Biochemist: The target is the small ribosomal subunit protein uS9 from Mycoplasma genitalium: MDKKSFYGLGRRKSSTAKVYLYQSKDKGKITINHRNPSDYFPNKLVIQDMEQPLELTKLKDNFDINVVVKGGGFTGQAGAIRLGIVRALIKFNPDLKKLLKTKKLTTRDKRAKERKKFGLYGARRAPQFTKR

The starting minibinder is: GKKEKILIEYLNLLIEMYTEMIKDAMVIIKDFLEDPEMSLRTAMNNIKESLEDVYDDYKDDLEEKANQ

The two are predicted to dock like this:
Amino acid sequence: MDKKSFYGLGRRKSSTAKVYLYQSKDKGKITINHRNPSDYFPNKLVIQDMEQPLELTKLKDNFDINVVVKGGGFTGQAGAIRLGIVRALIKFNPDLKKLLKTKKLTTRDKRAKERKKFGLYGARRAPQFTKR
Amino acid sequence: GKKEKILIEYLNLLIEMYTEMIKDAMVIIKDFLEDPEMSLRTAMNNIKESLEDVYDDYKDDLEEKANQ
Repeated sequence: MDKKSFYGLGRRKSSTAKVYLYQSKDKGKITINHRNPSDYFPNKLVIQDMEQPLELTKLKDNFDINVVVKGGGFTGQAGAIRLGIVRALIKFNPDLKKLLKTKKLTTRDKRAKERKKFGLYGARRAPQFTKR
Repeated sequence: GKKEKILIEYLNLLIEMYTEMIKDAMVIIKDFLEDPEMSLRTAMNNIKESLEDVYDDYKDDLEEKANQ
């Protein structure tokens, strides 16, 4: 009855991430599709980008975070997870919204059409990265 | 002209926003239907908050277009 999770849904490109935050009394833990982030993502920069909202709010150790993510490539999935984390954190503490919005973390990346200037077609990169 | 272009851009933003709202809602509805432990109250709250999040994503851009 008192088990409480804070839910955040993030989507980016073809990726959908469902994020569940649980308050933790111990050091927090992140699980992505039943794996830790180092096992799931090939690149530490992607992991750092995903975790940015937790670092800005200094809440990384306060939550156990379970993520179910589907679709797209690793960069899309990391962006979806980041947005899901932001949305869940705002449910936990609405006062965080101002900080997270100032760093532009509350906004989904909807600018594929607006940022499509001539010569930006390289945004569709390596199809073989979709294997996992 | 200029007025038609502004109107088209505003309408495209509105359509894009509502499309994202529907996609988010569909994810949560599917979760509710497939998860016997998820209550209707939880699903309704998740939908409401996801729709508010999408609106927050688009509201500044919509206001900017409306003020042109």

Structural biologist: Every structure and binding outcome here is computed rather than measured.

Biochemist: How would binding shift if the binder took on aspartate 24 to serine, in its first helix?

Structural biologist: It would probably strengthen greatly, making this the baseline. Asp24 rests against the target's Leu9 and forms salt bridges with Arg11, Arg87 and Arg108; serine only grazes Leu9 and Arg11. Lost bridges don't explain a gain, but burying a charge beside leucine may cost more than they repay.

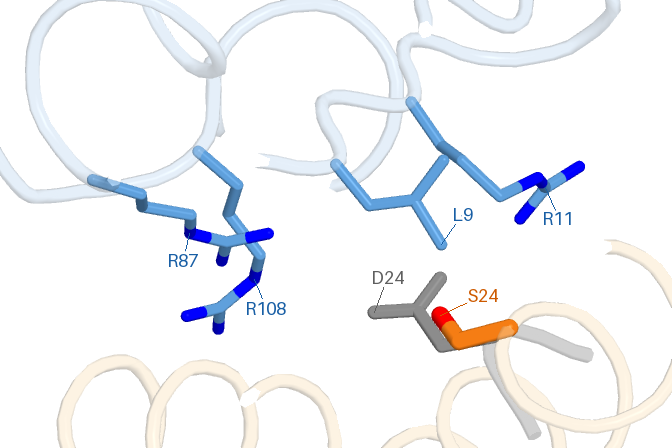
Aspartate 24 to serine by the target's Leu9, Arg11, Arg87 and Arg108, with the old side chain gray, the new orange and target residues blue. The close-ups each come from a single predicted structure, whose polar contacts are dashed; only those that persist from model to model count as bonds in the text.

Biochemist: Are glutamate 16 to arginine and aspartate 53 to glutamate, one in each helix, expected to increase affinity?

Structural biologist: No, a large decrease is expected. Glu16 pairs with the target's Arg108 and Lys113, whereas arginine puts like charge near Arg108. Glu53 still lies against the target's Arg87 but loses aspartate's bridge to Lys91. Either edit could be responsible.

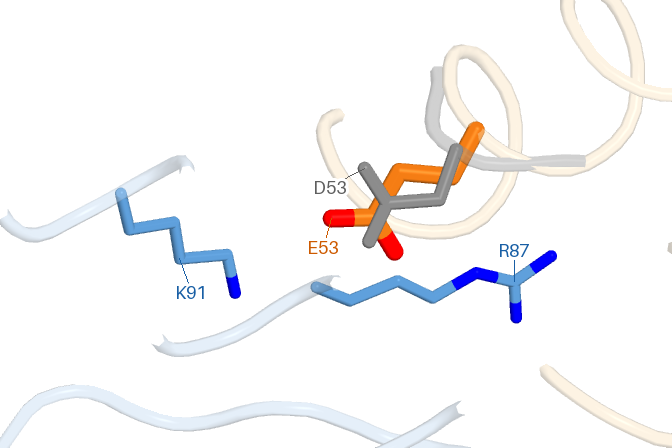
Aspartate 53 to glutamate, with the target's Arg87 and Lys91.

Biochemist: Is binding preserved with lysine 23 to isoleucine and asparagine 46 to tyrosine?

Structural biologist: Preserved and improved, the predictions say, so both join the baseline. Isoleucine keeps lysine's contact with the target's Arg11 without the repelling charge. In the second helix, tyrosine offers the target's Tyr7 a broader surface than asparagine does. Both plausibly help, but their shares are unknown.

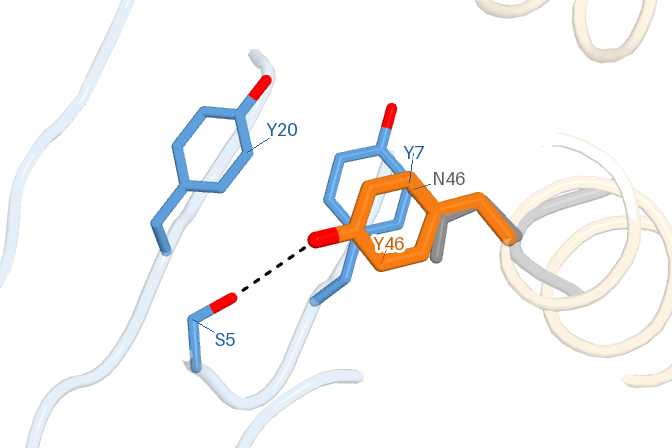
Asparagine 46 to tyrosine, with the target's Ser5, Tyr7 and Tyr20.

Biochemist: Would aspartate 31 to glycine likely compromise the binder's hold?

Structural biologist: Yes, it likely would. Asp31 forms a salt bridge with the target's Lys18, which glycine hardly reaches, and the binder's Val27 loses contact with the target's Leu9. Glycine may also loosen the first helix.

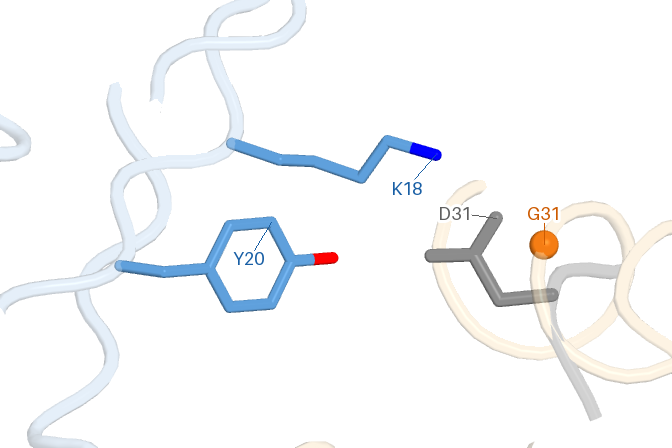
Aspartate 31 to glycine, with the target's Lys18 and Tyr20.

Biochemist: Aspartate 53 to tyrosine with tyrosine 58 to glutamine: good or bad for binding?

Structural biologist: Very bad, by prediction. In the baseline, Asp53 engages the target's Arg87 and Lys91, while Tyr58 leans on and hydrogen-bonds to its Arg108. The variant can't be placed reliably on the target, so its contacts are unknown.

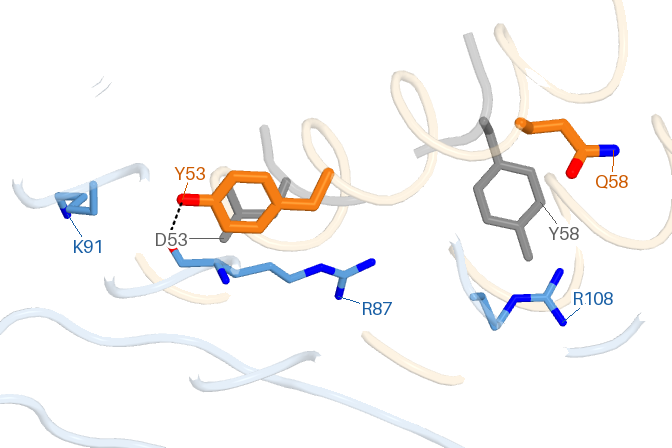
Aspartate 53 to tyrosine and tyrosine 58 to glutamine, with the target's Arg87, Lys91 and Arg108.

Biochemist: Which direction does affinity move with tyrosine 46 to methionine?

Structural biologist: Predicted affinity stays about level, so the baseline keeps tyrosine. Methionine also rests on the target's Tyr7, suggesting that a sizeable nonpolar surface serves here even without a ring.

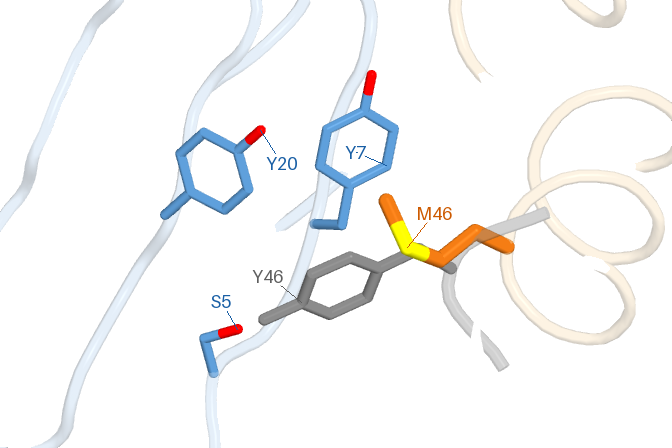
Tyrosine 46 to methionine, with the target's Ser5, Tyr7 and Tyr20.

Biochemist: How would binding respond to isoleucine 23 to leucine plus methionine 26 to glutamate?

Structural biologist: It would probably not shift, and neither edit is kept. Leucine covers the target's Arg11 as isoleucine does. Position 26 makes no lasting target contact with either side chain, so the new charge apparently finds no partner.

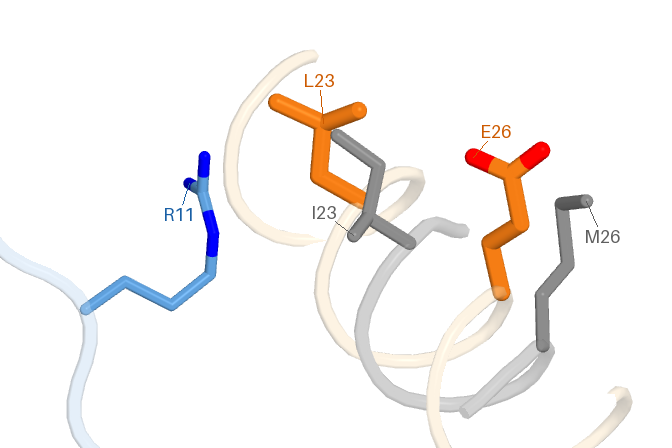
Isoleucine 23 to leucine and methionine 26 to glutamate, with the target's Arg11.

Biochemist: Is aspartate 61 to valine expected to raise affinity?

Structural biologist: No, a decrease is expected. Asp61, late in the second helix, bridges the target's Arg108 and Lys110. Valine holds neither, and the binder's Asp57 loses several contacts with Thr107 and Arg108. The acid seems to secure this basic target loop.

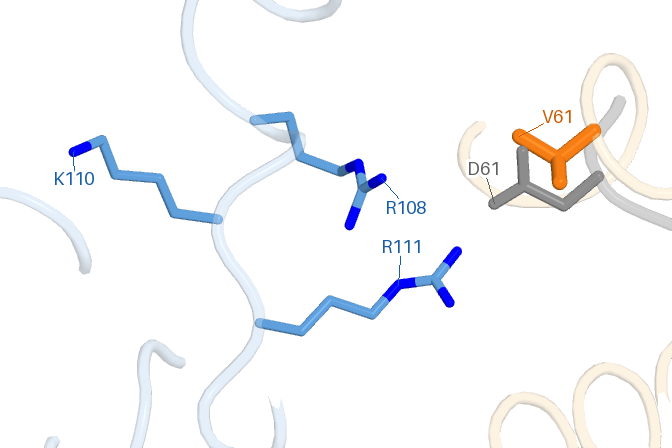
Aspartate 61 to valine, with the target's Arg108, Lys110 and Arg111.

Biochemist: Does binding survive aspartate 53 to tyrosine together with tyrosine 58 to tryptophan?

Structural biologist: It is predicted to fall sharply. Tyr53 touches the target's Arg87 and Ile90 and hydrogen-bonds to the backbone of Arg87 and Lys91, but cannot form aspartate's salt bridge. Trp58 stays against the target's Arg108 without tyrosine's hydrogen bond. The new contacts apparently don't make up for those lost.

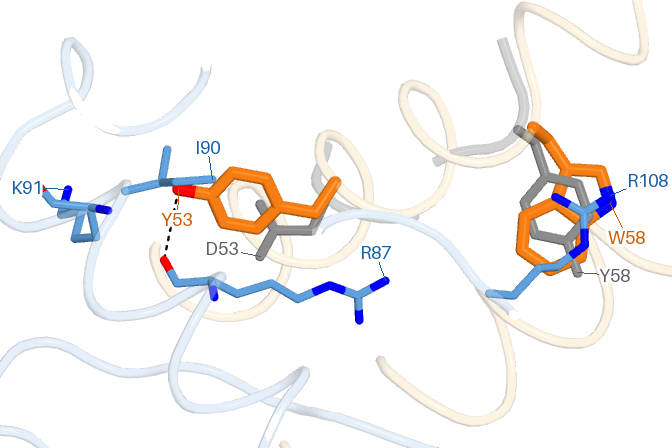
Aspartate 53 to tyrosine and tyrosine 58 to tryptophan, with the target's Arg87, Ile90, Lys91 and Arg108.

Biochemist: Would glutamate 16 to histidine and aspartate 53 to histidine loosen the hold?

Structural biologist: Probably, and severely. Histidine is mostly neutral, and both salt bridges go: position 16's to the target's Arg108 and position 53's to Lys91. His53 still touches Arg87. Every variant replacing Asp53 fares far worse, which suggests a short acid matters there, though each carries another edit too.

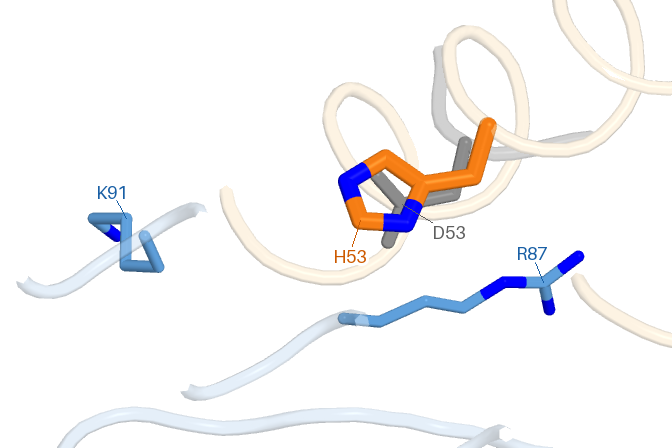
Aspartate 53 to histidine, with the target's Arg87 and Lys91.

Biochemist: Leucine 13 to lysine with tyrosine 46 to lysine: help or harm?

Structural biologist: Harm, according to the predictions. Leu13 only brushes the target's Arg108, and lysine there makes no stable contact. Lys46 still meets the target's Tyr7, but the binder's Glu16 loses its bridge to Arg108. Adding positive charge against so basic a target may be the trouble.

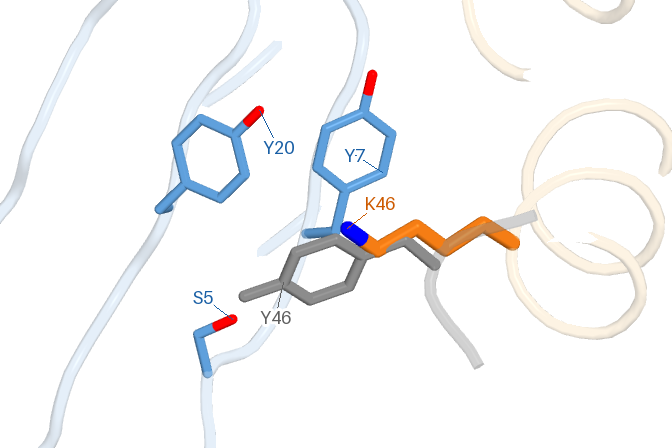
Tyrosine 46 to lysine, with the target's Ser5, Tyr7 and Tyr20.

Biochemist: Which way does affinity go with isoleucine 23 to tyrosine?

Structural biologist: Essentially nowhere, as modelled, so isoleucine stays. Tyrosine keeps the contact with the target's Arg11 and adds a hydrogen bond to Thr16, while the binder's Val27 loses touch with Thr16. The changes may cancel.

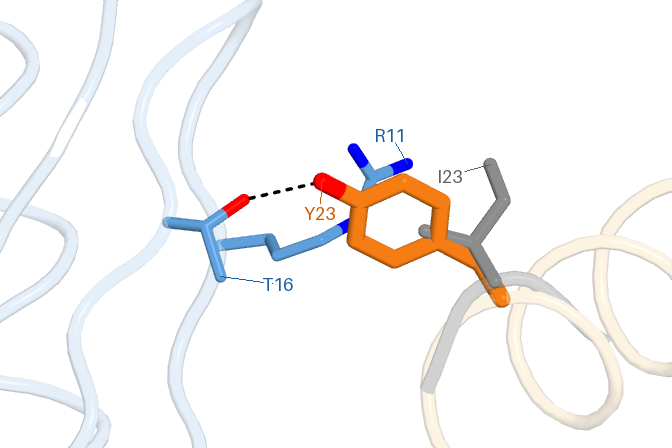
Isoleucine 23 to tyrosine, with the target's Arg11 and Thr16.

Biochemist: How would binding shift with isoleucine 28 to glutamine?

Structural biologist: It would likely weaken greatly. Ile28, in the first helix, sits against the target's Tyr7. Glutamine keeps that contact and even adds a hydrogen bond, so contacts alone don't explain the drop. Presumably a polar amide is costly on this hydrophobic patch.

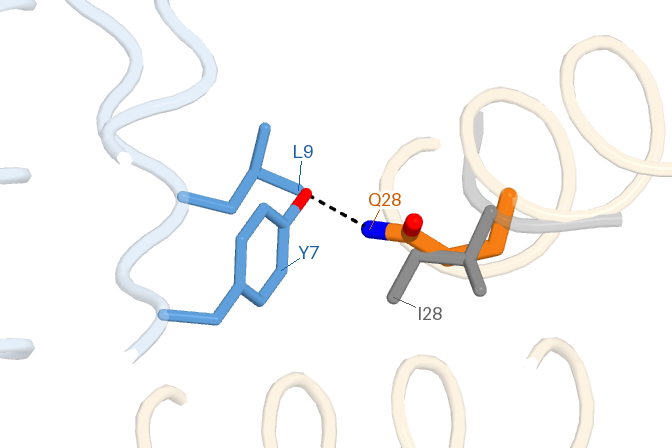
Isoleucine 28 to glutamine, with the target's Tyr7 and Leu9.

Biochemist: Is isoleucine 23 to leucine, by itself, expected to increase affinity?

Structural biologist: No real change is expected, and the baseline stands. Both side chains lie along the target's Arg11. With tyrosine also tolerated, the position seems to accept uncharged bulk of various shapes.

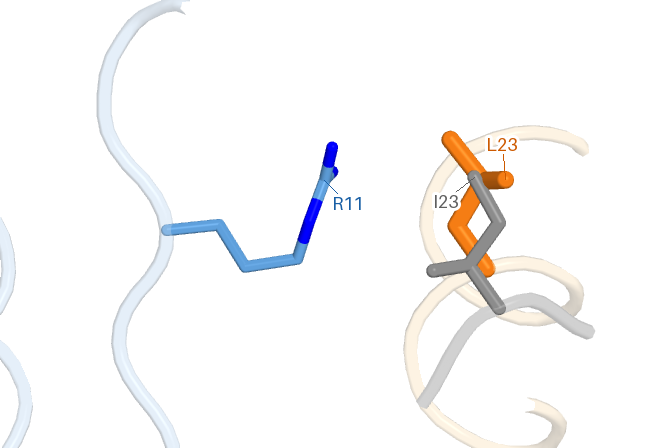
Isoleucine 23 to leucine, with the target's Arg11.

Biochemist: Is binding preserved with asparagine 45 to isoleucine and aspartate 57 to serine?

Structural biologist: Preserved and improved in the prediction, giving a new baseline. Position 45 has no persistent target contact either way. Asp57 bridges the target's Arg87 and Arg108; serine instead hydrogen-bonds to Arg87 and the Thr106 backbone, still touching Thr107. The binder's Asp53 also gains a hydrogen bond involving backbone with Arg87. Serine may seat the helix better, but isoleucine could contribute by stabilizing it.

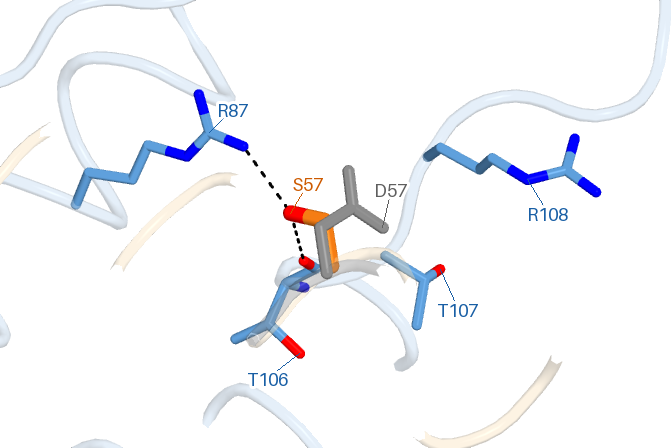
Aspartate 57 to serine, with the target's Arg87, Thr106, Thr107 and Arg108.

Biochemist: Would asparagine 12 to aspartate and serine 50 to threonine compromise the hold?

Structural biologist: Unlikely; it probably stays the same, and the baseline is unchanged. Position 12 holds no target residue before or after. Ser50 skims the target's Tyr7 and Leu9, while threonine, with its extra methyl, settles against Leu9 to no evident benefit.

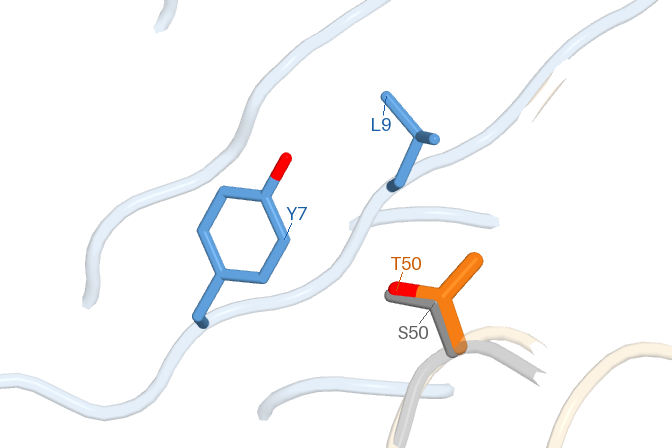
Serine 50 to threonine, with the target's Tyr7 and Leu9.

Biochemist: Serine 50 to threonine with glutamate 52 to tyrosine: good or bad for binding?

Structural biologist: Neither; predicted binding holds steady, so both are left out. Threonine again meets the target's Leu9, and neither glutamate nor tyrosine at 52 engages the target consistently.

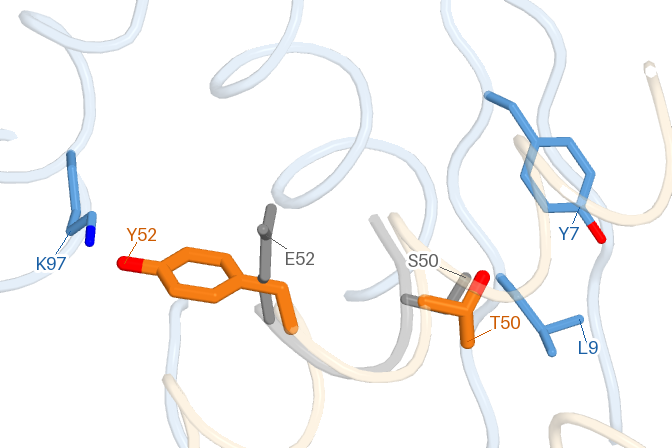
Serine 50 to threonine and glutamate 52 to tyrosine, with the target's Tyr7, Leu9 and Lys97.

Biochemist: Which design comes out best overall?

Structural biologist: The one carrying Ile23, Ser24, Ile45, Tyr46 and Ser57. It is predicted to bind far better than the start, with a confidently modelled interface: GKKEKILIEYLNLLIEMYTEMIISAMVIIKDFLEDPEMSLRTAMIYIKESLEDVYDSYKDDLEEKANQ

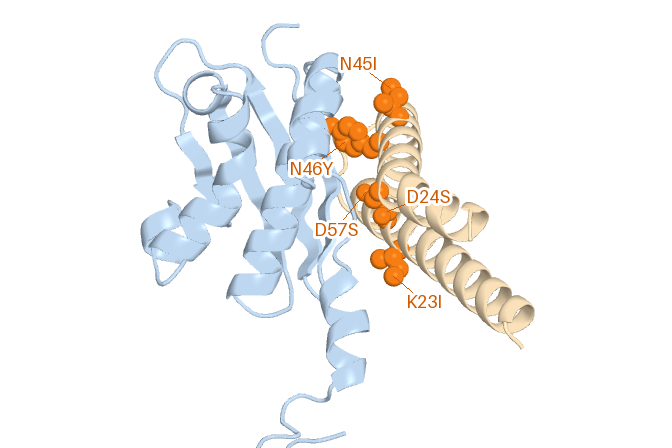
The final complex, with the target pale blue, the binder pale orange and side chains that differ from the start as orange spheres.

Biochemist: What does this target want from a binder?

Structural biologist: The predictions favor a nonpolar patch flanked by well-placed acids. The binder's Val27, Ile28 and Tyr46 cover the target's strands around Tyr7 and Leu9, with methionine also acceptable at 46. Uncharged bulk at 23 suits the target's Arg11.

Acids at binder positions 31 and 61 hold the target's Lys18 and its Arg108–Lys110 loop. The binder's Asp53, against Arg87 and Lys91, and its Glu16 and Tyr58, against Arg108, also look worth keeping, though that evidence comes from paired edits.

Yet not every salt bridge pays: serine is strongly favored over aspartate at 24, and possibly favored at 57. The predictions argue against a polar side chain at 28, stripping those flanking acids, and adding positive charge facing this already basic surface.